The target is the plasmid replication protein RepL domain-containing protein from unclassified Candidatus Cardinium, possibly a single domain of it.

Target sequence: MIKTGLRHCKEFAIDPFLTDECKVDISNVVMKLSRPALELMYYILNKKIFLNEKFVFDIADFKNFYNKKSNTSVIQSLGVLCFYNIIAKTTLSGVYWINRKVFSENKEMEFLENFFRVKGMKEN

Starting nanobody, numbered sequentially along the chain: QVQLQESGGGLVQPGGSLRLSCAASGFTFSDSGFGWFRQAPGKEREFVAASIWAYGYTNYADSVKGRFTISTDNAKNTVYLQMNSLNSGDTAVYYCAAMTNLSPRVSELEKYDYWGQGTQVTVSS

The predicted pose of the binder on its target:
């Protein structure tokens, strides 16, 4: 069983995504992400958060963006994105490094096409 | 059956404003994307604006950015196009379109499944 909880994620004092070794296969990852994790990734794109090397996660804004009432799926989604090297924990609570290589222009459109295709499918 | 009905077109002086409306029926409005397109005489139909409201995704043609605003009223199943600072280049038949298979490529005509009949906007002095 793979542990994806946020509390299990390593903290980094220095941006772990500075090297060219941090590749993420967007098409493969999108198919593995839970709906809440996909929603969090879209939120990051929509709010242009990816333009920064790190960000303070505003949980109230996120919940308002999706009209969500609880924090549980949000915290789990942060852990999932950490597991897939899309974001990483800093040593400061609520502050995350951004893997900007994931959010390049070509990969942004690829993600958006997959995101909207997945959201267009009805749940069973 | 799905229907889109535009209204609000007419004659307006340069610098004036109009608001177009598009009433939608026969499909799930909140799960859809909506676009406005226009066609001037002798020209191809061109993208104006689009919205996938449920996800806050909007896009505008460069020629209308800052002047036009797309919006929705989900309670009335209606899409709007607020057009300000109109000039003669905005004269065209304006079409509302709906996208039920969502795509971020909102400027591409082929992504839209349903089309209204159009409403004429004429900008003349």
């Amino acid at each position: 069983m793979i542990k994806t909880g946020l509390r299990h994620c390593k903290e980094f004092a220095i941006d772990p995504f500075l090297t060219d070794e941090c590749k993420v296969d967007i098409s493969n990852v999108v198919m593995k992400l839970s709906r809440p994790a996909l929603e969090l990734m879209y939120y990051i794109l929509n709010k242009k958060i990816f333009l920064n090397e790190k960000f303070v996660f505003d949980i109230a804004d996120f919940k308002n963006f999706y009209n969500k009432k609880s924090n549980t799926s949000v915290i789990q989604s942060l852990g999932v994105l950490c597991f897939y090297n899309i974001i990483a924990k800093t040593t400061l609570s609520g502050v995350y490094w951004i893997n900007r290589k994931v959010f390049s222009e070509n990969k942004e459109m690829e993600f958006l096409e997959n995101f909207f295709r997945v959201k267009g499918m009805k749940e069973n | 059956q799905v229907q889109l009905q535009e209204s609000g077109g007419g004659l307006v002086q340069p610098g004036g404003s109009l608001r177009l409306s598009c009433a939608a029926s026969g499909f799930t409005f909140s799960d859809s994307g909506f676009g406005w397109f226009r066609q001037a005489p002798g020209k191809e139909r061109e993208f104006v604006a689009a919205s996938i409201w449920a996800y806050g995704y909007t896009n505008y043609a460069d020629s209308v950015k800052g002047r036009f605003t797309i919006s929705t009223d989900n309670a009335k199943n209606t899409v709007y196009l607020q057009m300000n600072s109109l000039n003669s280049g905005d004269t065209a038949v304006y079409y509302c379109a709906a996208m039920t298979n969502l795509s971020p490529r909102v400027s591409e005509l082929e992504k839209y499944d349903y089309w209204g009949q159009g409403t004429q906007v004429t900008v003349s002095s």

All structures here were computed, and the effect of each swap was judged from the predicted interface, not measured.

The first variant carried R105→S in the nanobody's CDR3. The starting design had no reliable pose, so the arginine had no known partners. The variant was predicted to bind worse. It too lacked a convincing placement, leaving no contacts to explain the difference.

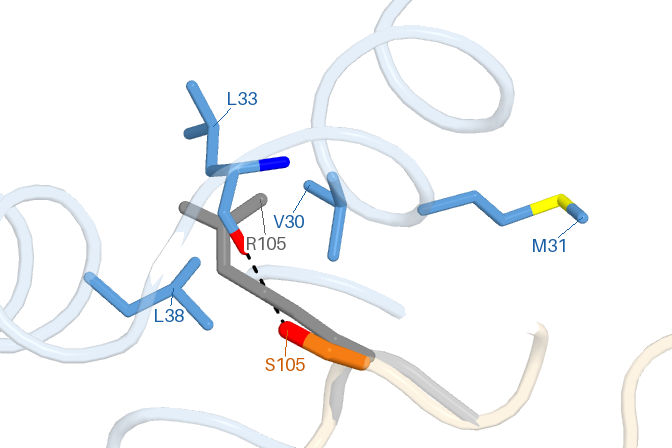
R105→S near target V30, M31, L33 and L38, with the old binder laid onto the new pose (old side chain gray, new one orange, target residues blue). Here and below, any dashes link polar atoms that lie close in one sampled model; only those that persist from model to model count as bonds in the text.

G56→K, also made on the starting design, added a side chain at a CDR2 position with no assignable contacts. The modelled interface improved greatly, and this variant became the current lead. A defined pose emerged, with K56 making a backbone hydrogen bond with target N46 and lying against target F65. Lysine's long hydrocarbon stem may suit that aromatic ring, and replacing glycine may also have steadied the loop.

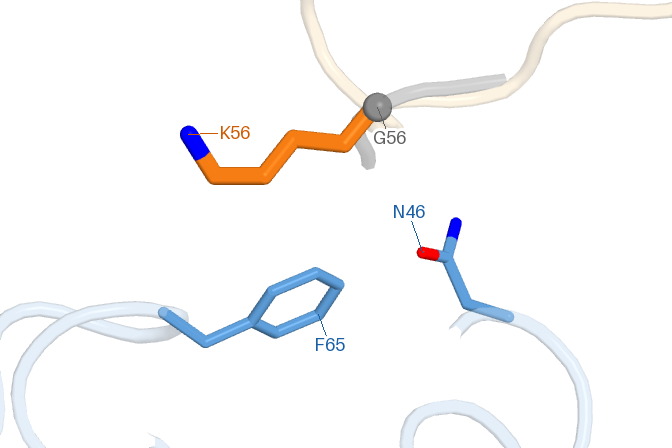
G56→K with target N46 and F65.

I52→N changed a CDR2 residue that rested on target F116. Predicted affinity fell sharply, and the model no longer placed the nanobody with confidence. A polar amide is probably a poor substitute for isoleucine against a phenyl ring.

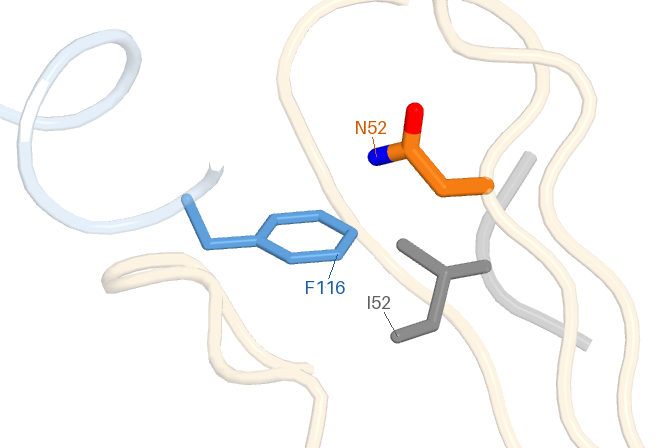
I52→N with target F116.

Y55→I replaced a CDR2 tyrosine that touched target F116 and K119 and shared a backbone hydrogen bond with target Y42. The swap was predicted to be highly damaging, leaving no dependable pose. Hydrophobicity alone seemed insufficient here, perhaps because a branched chain cannot reproduce the ring's flat surface.

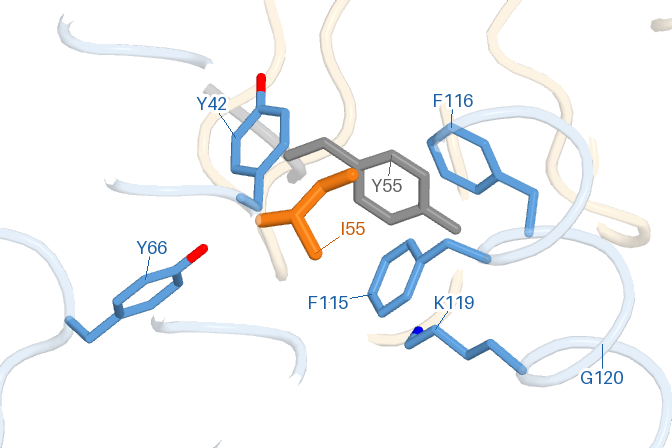
Y55→I with target Y42, F115, F116 and K119 among its neighbours.

Y55→N put a small polar residue at the same spot, beside target Y42, F116 and K119. The modelled interface deteriorated severely, and the binding mode became uncertain. Asparagine can form hydrogen bonds, but it presumably covered too little of the surface that tyrosine had buried.

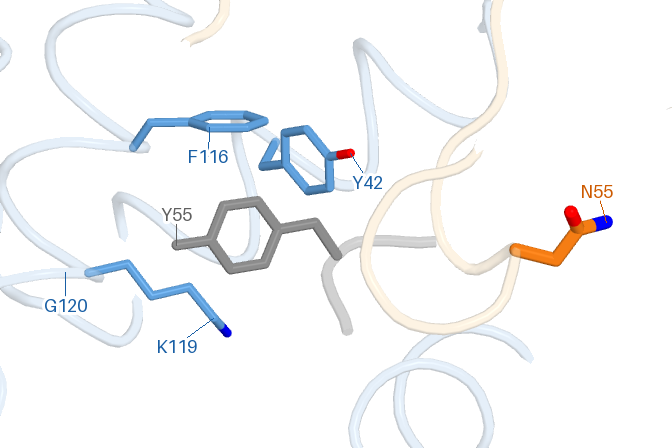
Y55→N laid onto the earlier design's pose, with target Y42, F116, K119 and G120.

I52→Y offered target F116 an aromatic partner in place of isoleucine. This variant was predicted to bind far worse and could not be positioned reliably. Rings often stack well, but the space here may fit only a compact side chain.

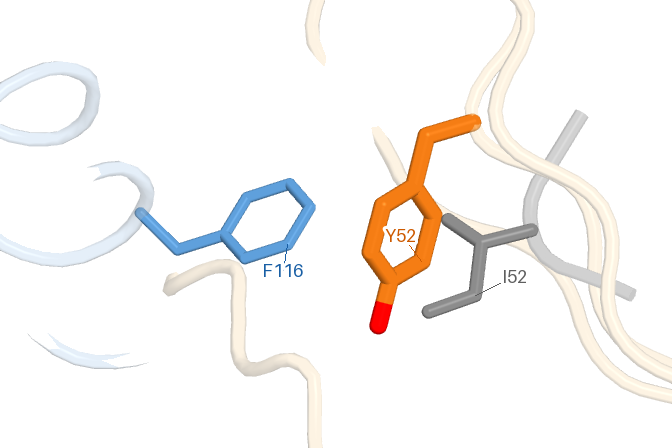
I52→Y with target F116.

I52→R brought a long, positively charged side chain to the same contact with target F116. It was predicted to be strongly deleterious, with no clear pose remaining. Arginine can lie against aromatic rings, yet here it probably added unwanted length and a charge that is costly to bury.

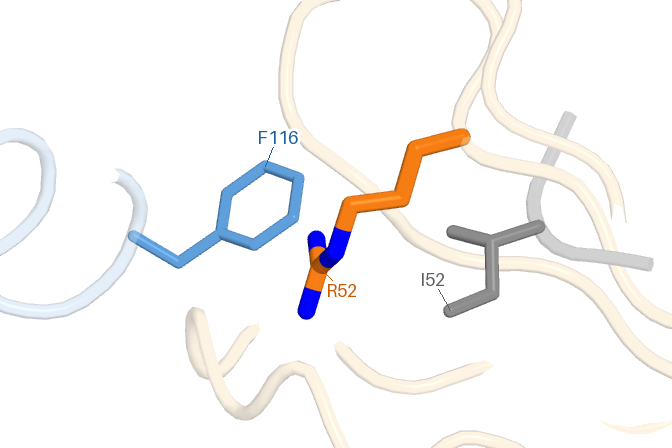
I52→R with target F116.

Y55→W enlarged the ring that met target F116 and K119, at the position hydrogen-bonded to target Y42. Predicted affinity dropped steeply, and the arrangement of the complex was left unresolved. Together with the isoleucine and asparagine results, this suggested a need for tyrosine's particular size and shape, or possibly its hydroxyl.

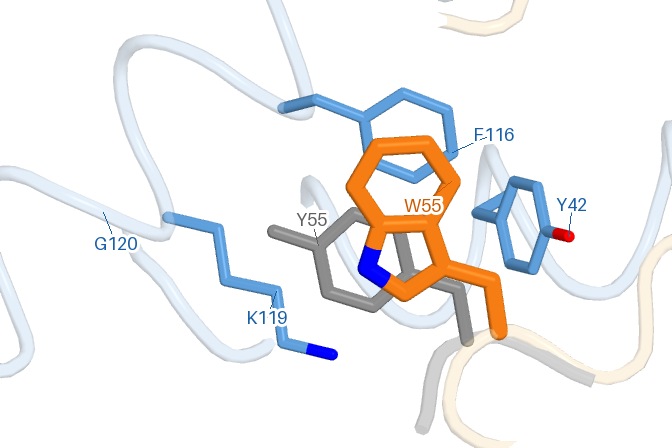
Y55→W with target Y42, F116, K119 and G120.

R105→F altered the CDR3 arginine, which in the current lead touched target M109 and formed a salt bridge with target E113. The swap was predicted to be very damaging, and no trustworthy pose survived. Phenylalanine could in principle sit against methionine, but it cannot pair with glutamate, which likely mattered more.

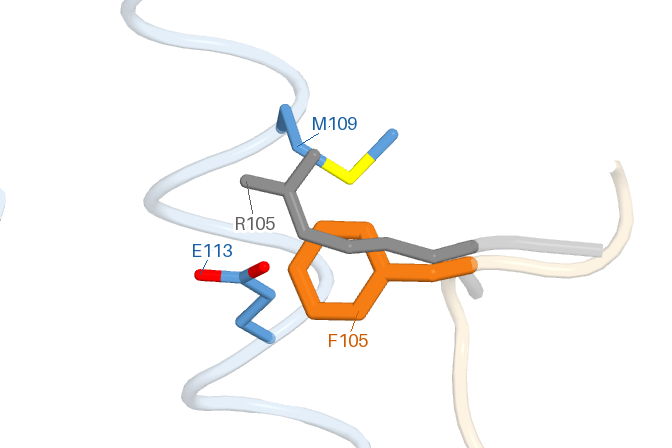
R105→F laid onto the earlier design's pose, with target M109 and E113.

L102→E introduced an acid in CDR3, where leucine had leaned on target F116. The modelled interface improved substantially, and the variant became the current lead, carrying K56 and E102. The glutamate kept the F116 contact and added a salt bridge to target K122. Elsewhere, the nanobody's CDR1 residue D31 also paired with K122, while its Y55 and K56 gained contact with target M121. The new charge probably helped secure this target loop without giving up the packing against F116.

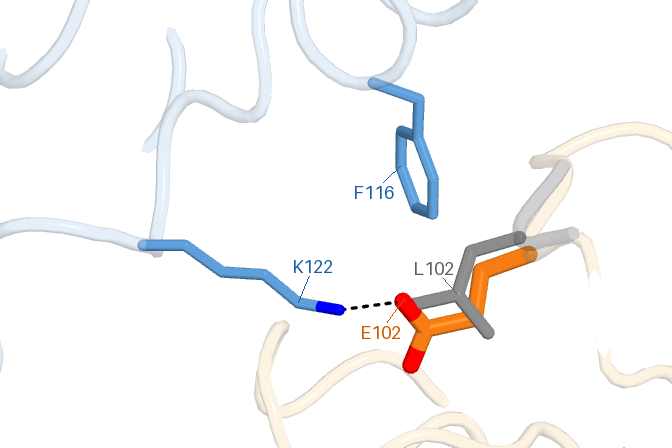
L102→E with target F116 and K122.

I52→Y was then tried on this new background, where isoleucine still contacted target F116. The variant was predicted to bind much worse, again without a credible placement. The added salt bridges apparently could not offset a bulky ring at this position.

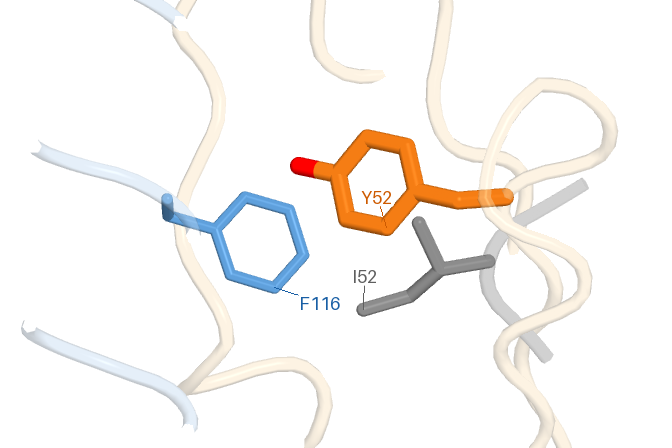
I52→Y in the E102 background, with target F116.

R105→T shortened the side chain that lay along target M109 and E113 and paired with the latter's charge. Predicted affinity fell a long way, and the pose became indeterminate. Threonine is neutral and probably too short to reach either partner well.

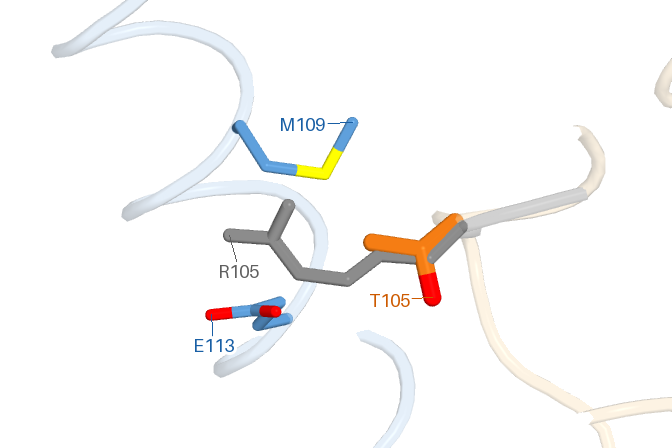
R105→T laid onto the earlier design's pose, with target M109 and E113.

K56→L exchanged the lysine that touched target F65 and M121 and had the backbone hydrogen bond with target N46. The modelled interface deteriorated markedly, and no firm binding mode was found. Although those packing partners are nonpolar, leucine did not suffice, suggesting that lysine's reach, flexibility or charge contributed.

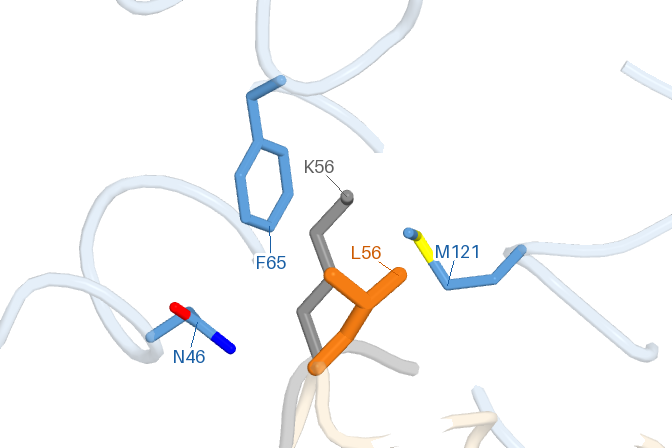
K56→L laid onto the earlier design's pose, with target N46, F65 and M121.

K56→Y presented a ring to the lysine's partners, target N46, F65 and M121. The swap was predicted to be severely deleterious and gave no settled pose. As with leucine, a wider, uncharged side chain may have fitted less well than a slender one, though the contacts revealed no partner for lysine's charge.

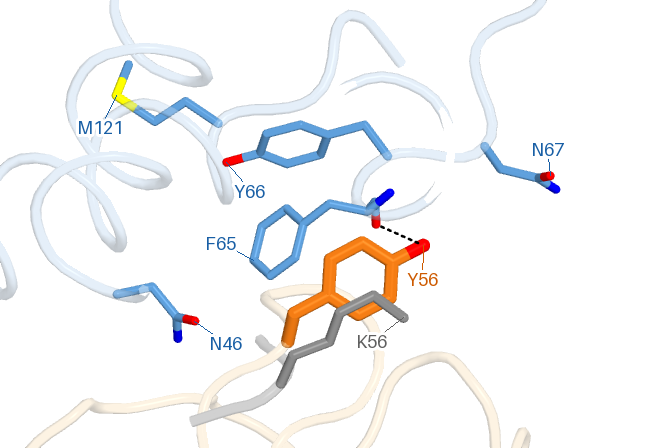
K56→Y with target N46, F65, Y66, N67 and M121.

Y57→L changed a CDR2 tyrosine that spanned target L112 and F116. The variant was predicted to bind far worse. It retained a pose, with leucine still on F116, but the L112 contact disappeared. So did the salt bridge from nanobody D31 to target K122, and the contacts of nanobody Y55 and K56 with target M121. The larger ring may therefore have held the nanobody at an angle that let it reach the target loop.

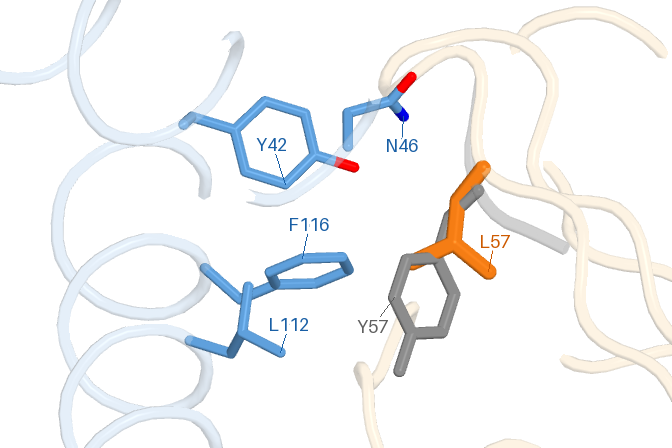
Y57→L with target Y42, N46, L112 and F116.

R105→S was revisited in the current lead, where the arginine packed against target M109 and E113 and was salt-bridged to E113. Predicted affinity declined steeply, and the model lost confidence in the placement. Like phenylalanine and threonine, serine removed the positive charge, the simplest explanation shared by all of these swaps.

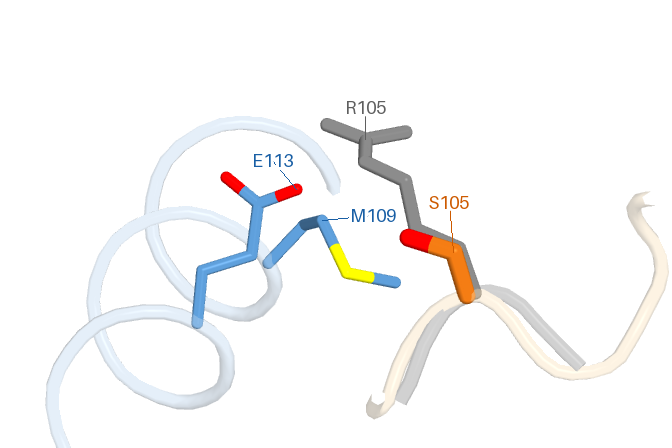
R105→S laid onto the earlier design's pose, with target M109 and E113.

P104→I replaced a CDR3 proline nestled among target M109, L112, E113 and F116. It was predicted to be highly damaging, and the complex had no well-defined pose. Proline's compact ring probably fitted this helical surface closely, and its rigid backbone may have helped aim the neighbouring nanobody R105.

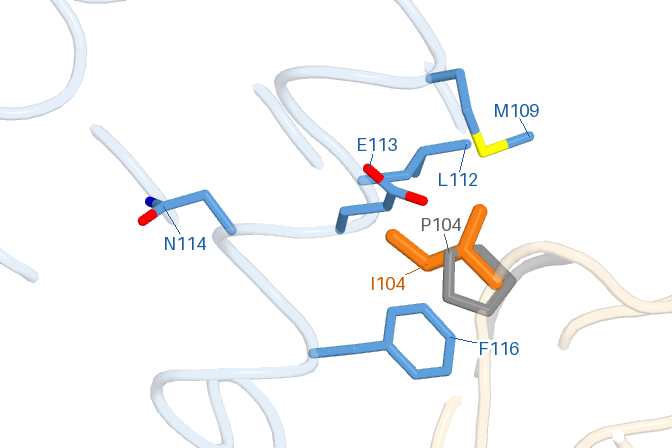
P104→I laid onto the earlier design's pose, with target M109, L112, E113, N114 and F116.

The best design overall was G56→K/L102→E. It was predicted to bind far better than the starting nanobody, although its modelled interface was only moderately confident.

Final sequence: QVQLQESGGGLVQPGGSLRLSCAASGFTFSDSGFGWFRQAPGKEREFVAASIWAYKYTNYADSVKGRFTISTDNAKNTVYLQMNSLNSGDTAVYYCAAMTNESPRVSELEKYDYWGQGTQVTVSS

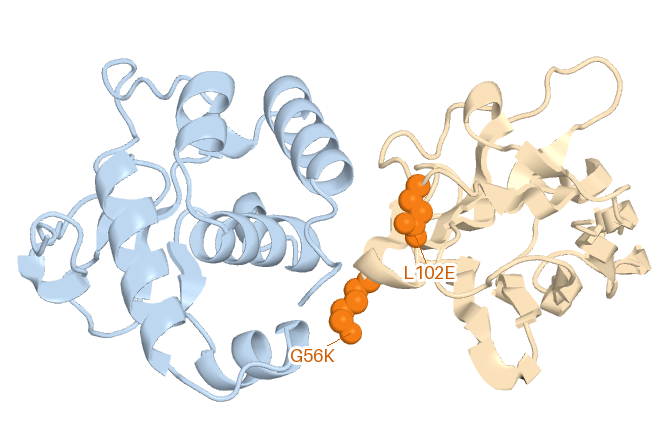
The whole final complex, with the target pale blue, the nanobody pale orange and the side chains that differ from the start as orange spheres.

The predictions favor a binder that closely covers the target's helical patch from M109 to F116. Target F116 was the hub, touched by nanobody I52, Y55, Y57, E102 and P104. Around it, the preferred nanobody residues were a compact aliphatic isoleucine at 52, a tyrosine at 55 that also met target Y42, F115 and M121, a tyrosine at 57 reaching target L112, and a proline at 104.

Around this core, the predictions favor long, charged side chains on the nanobody: R105 opposite target E113, E102 joining D31 at target K122, and K56 against target F65 and M121, with its backbone hydrogen bond to target N46. They argue against polar or bulky residues at nanobody position 52, resizing the ring at 55, leucine or tyrosine at 56, leucine at 57, isoleucine at 104, and removing the positive charge at 105.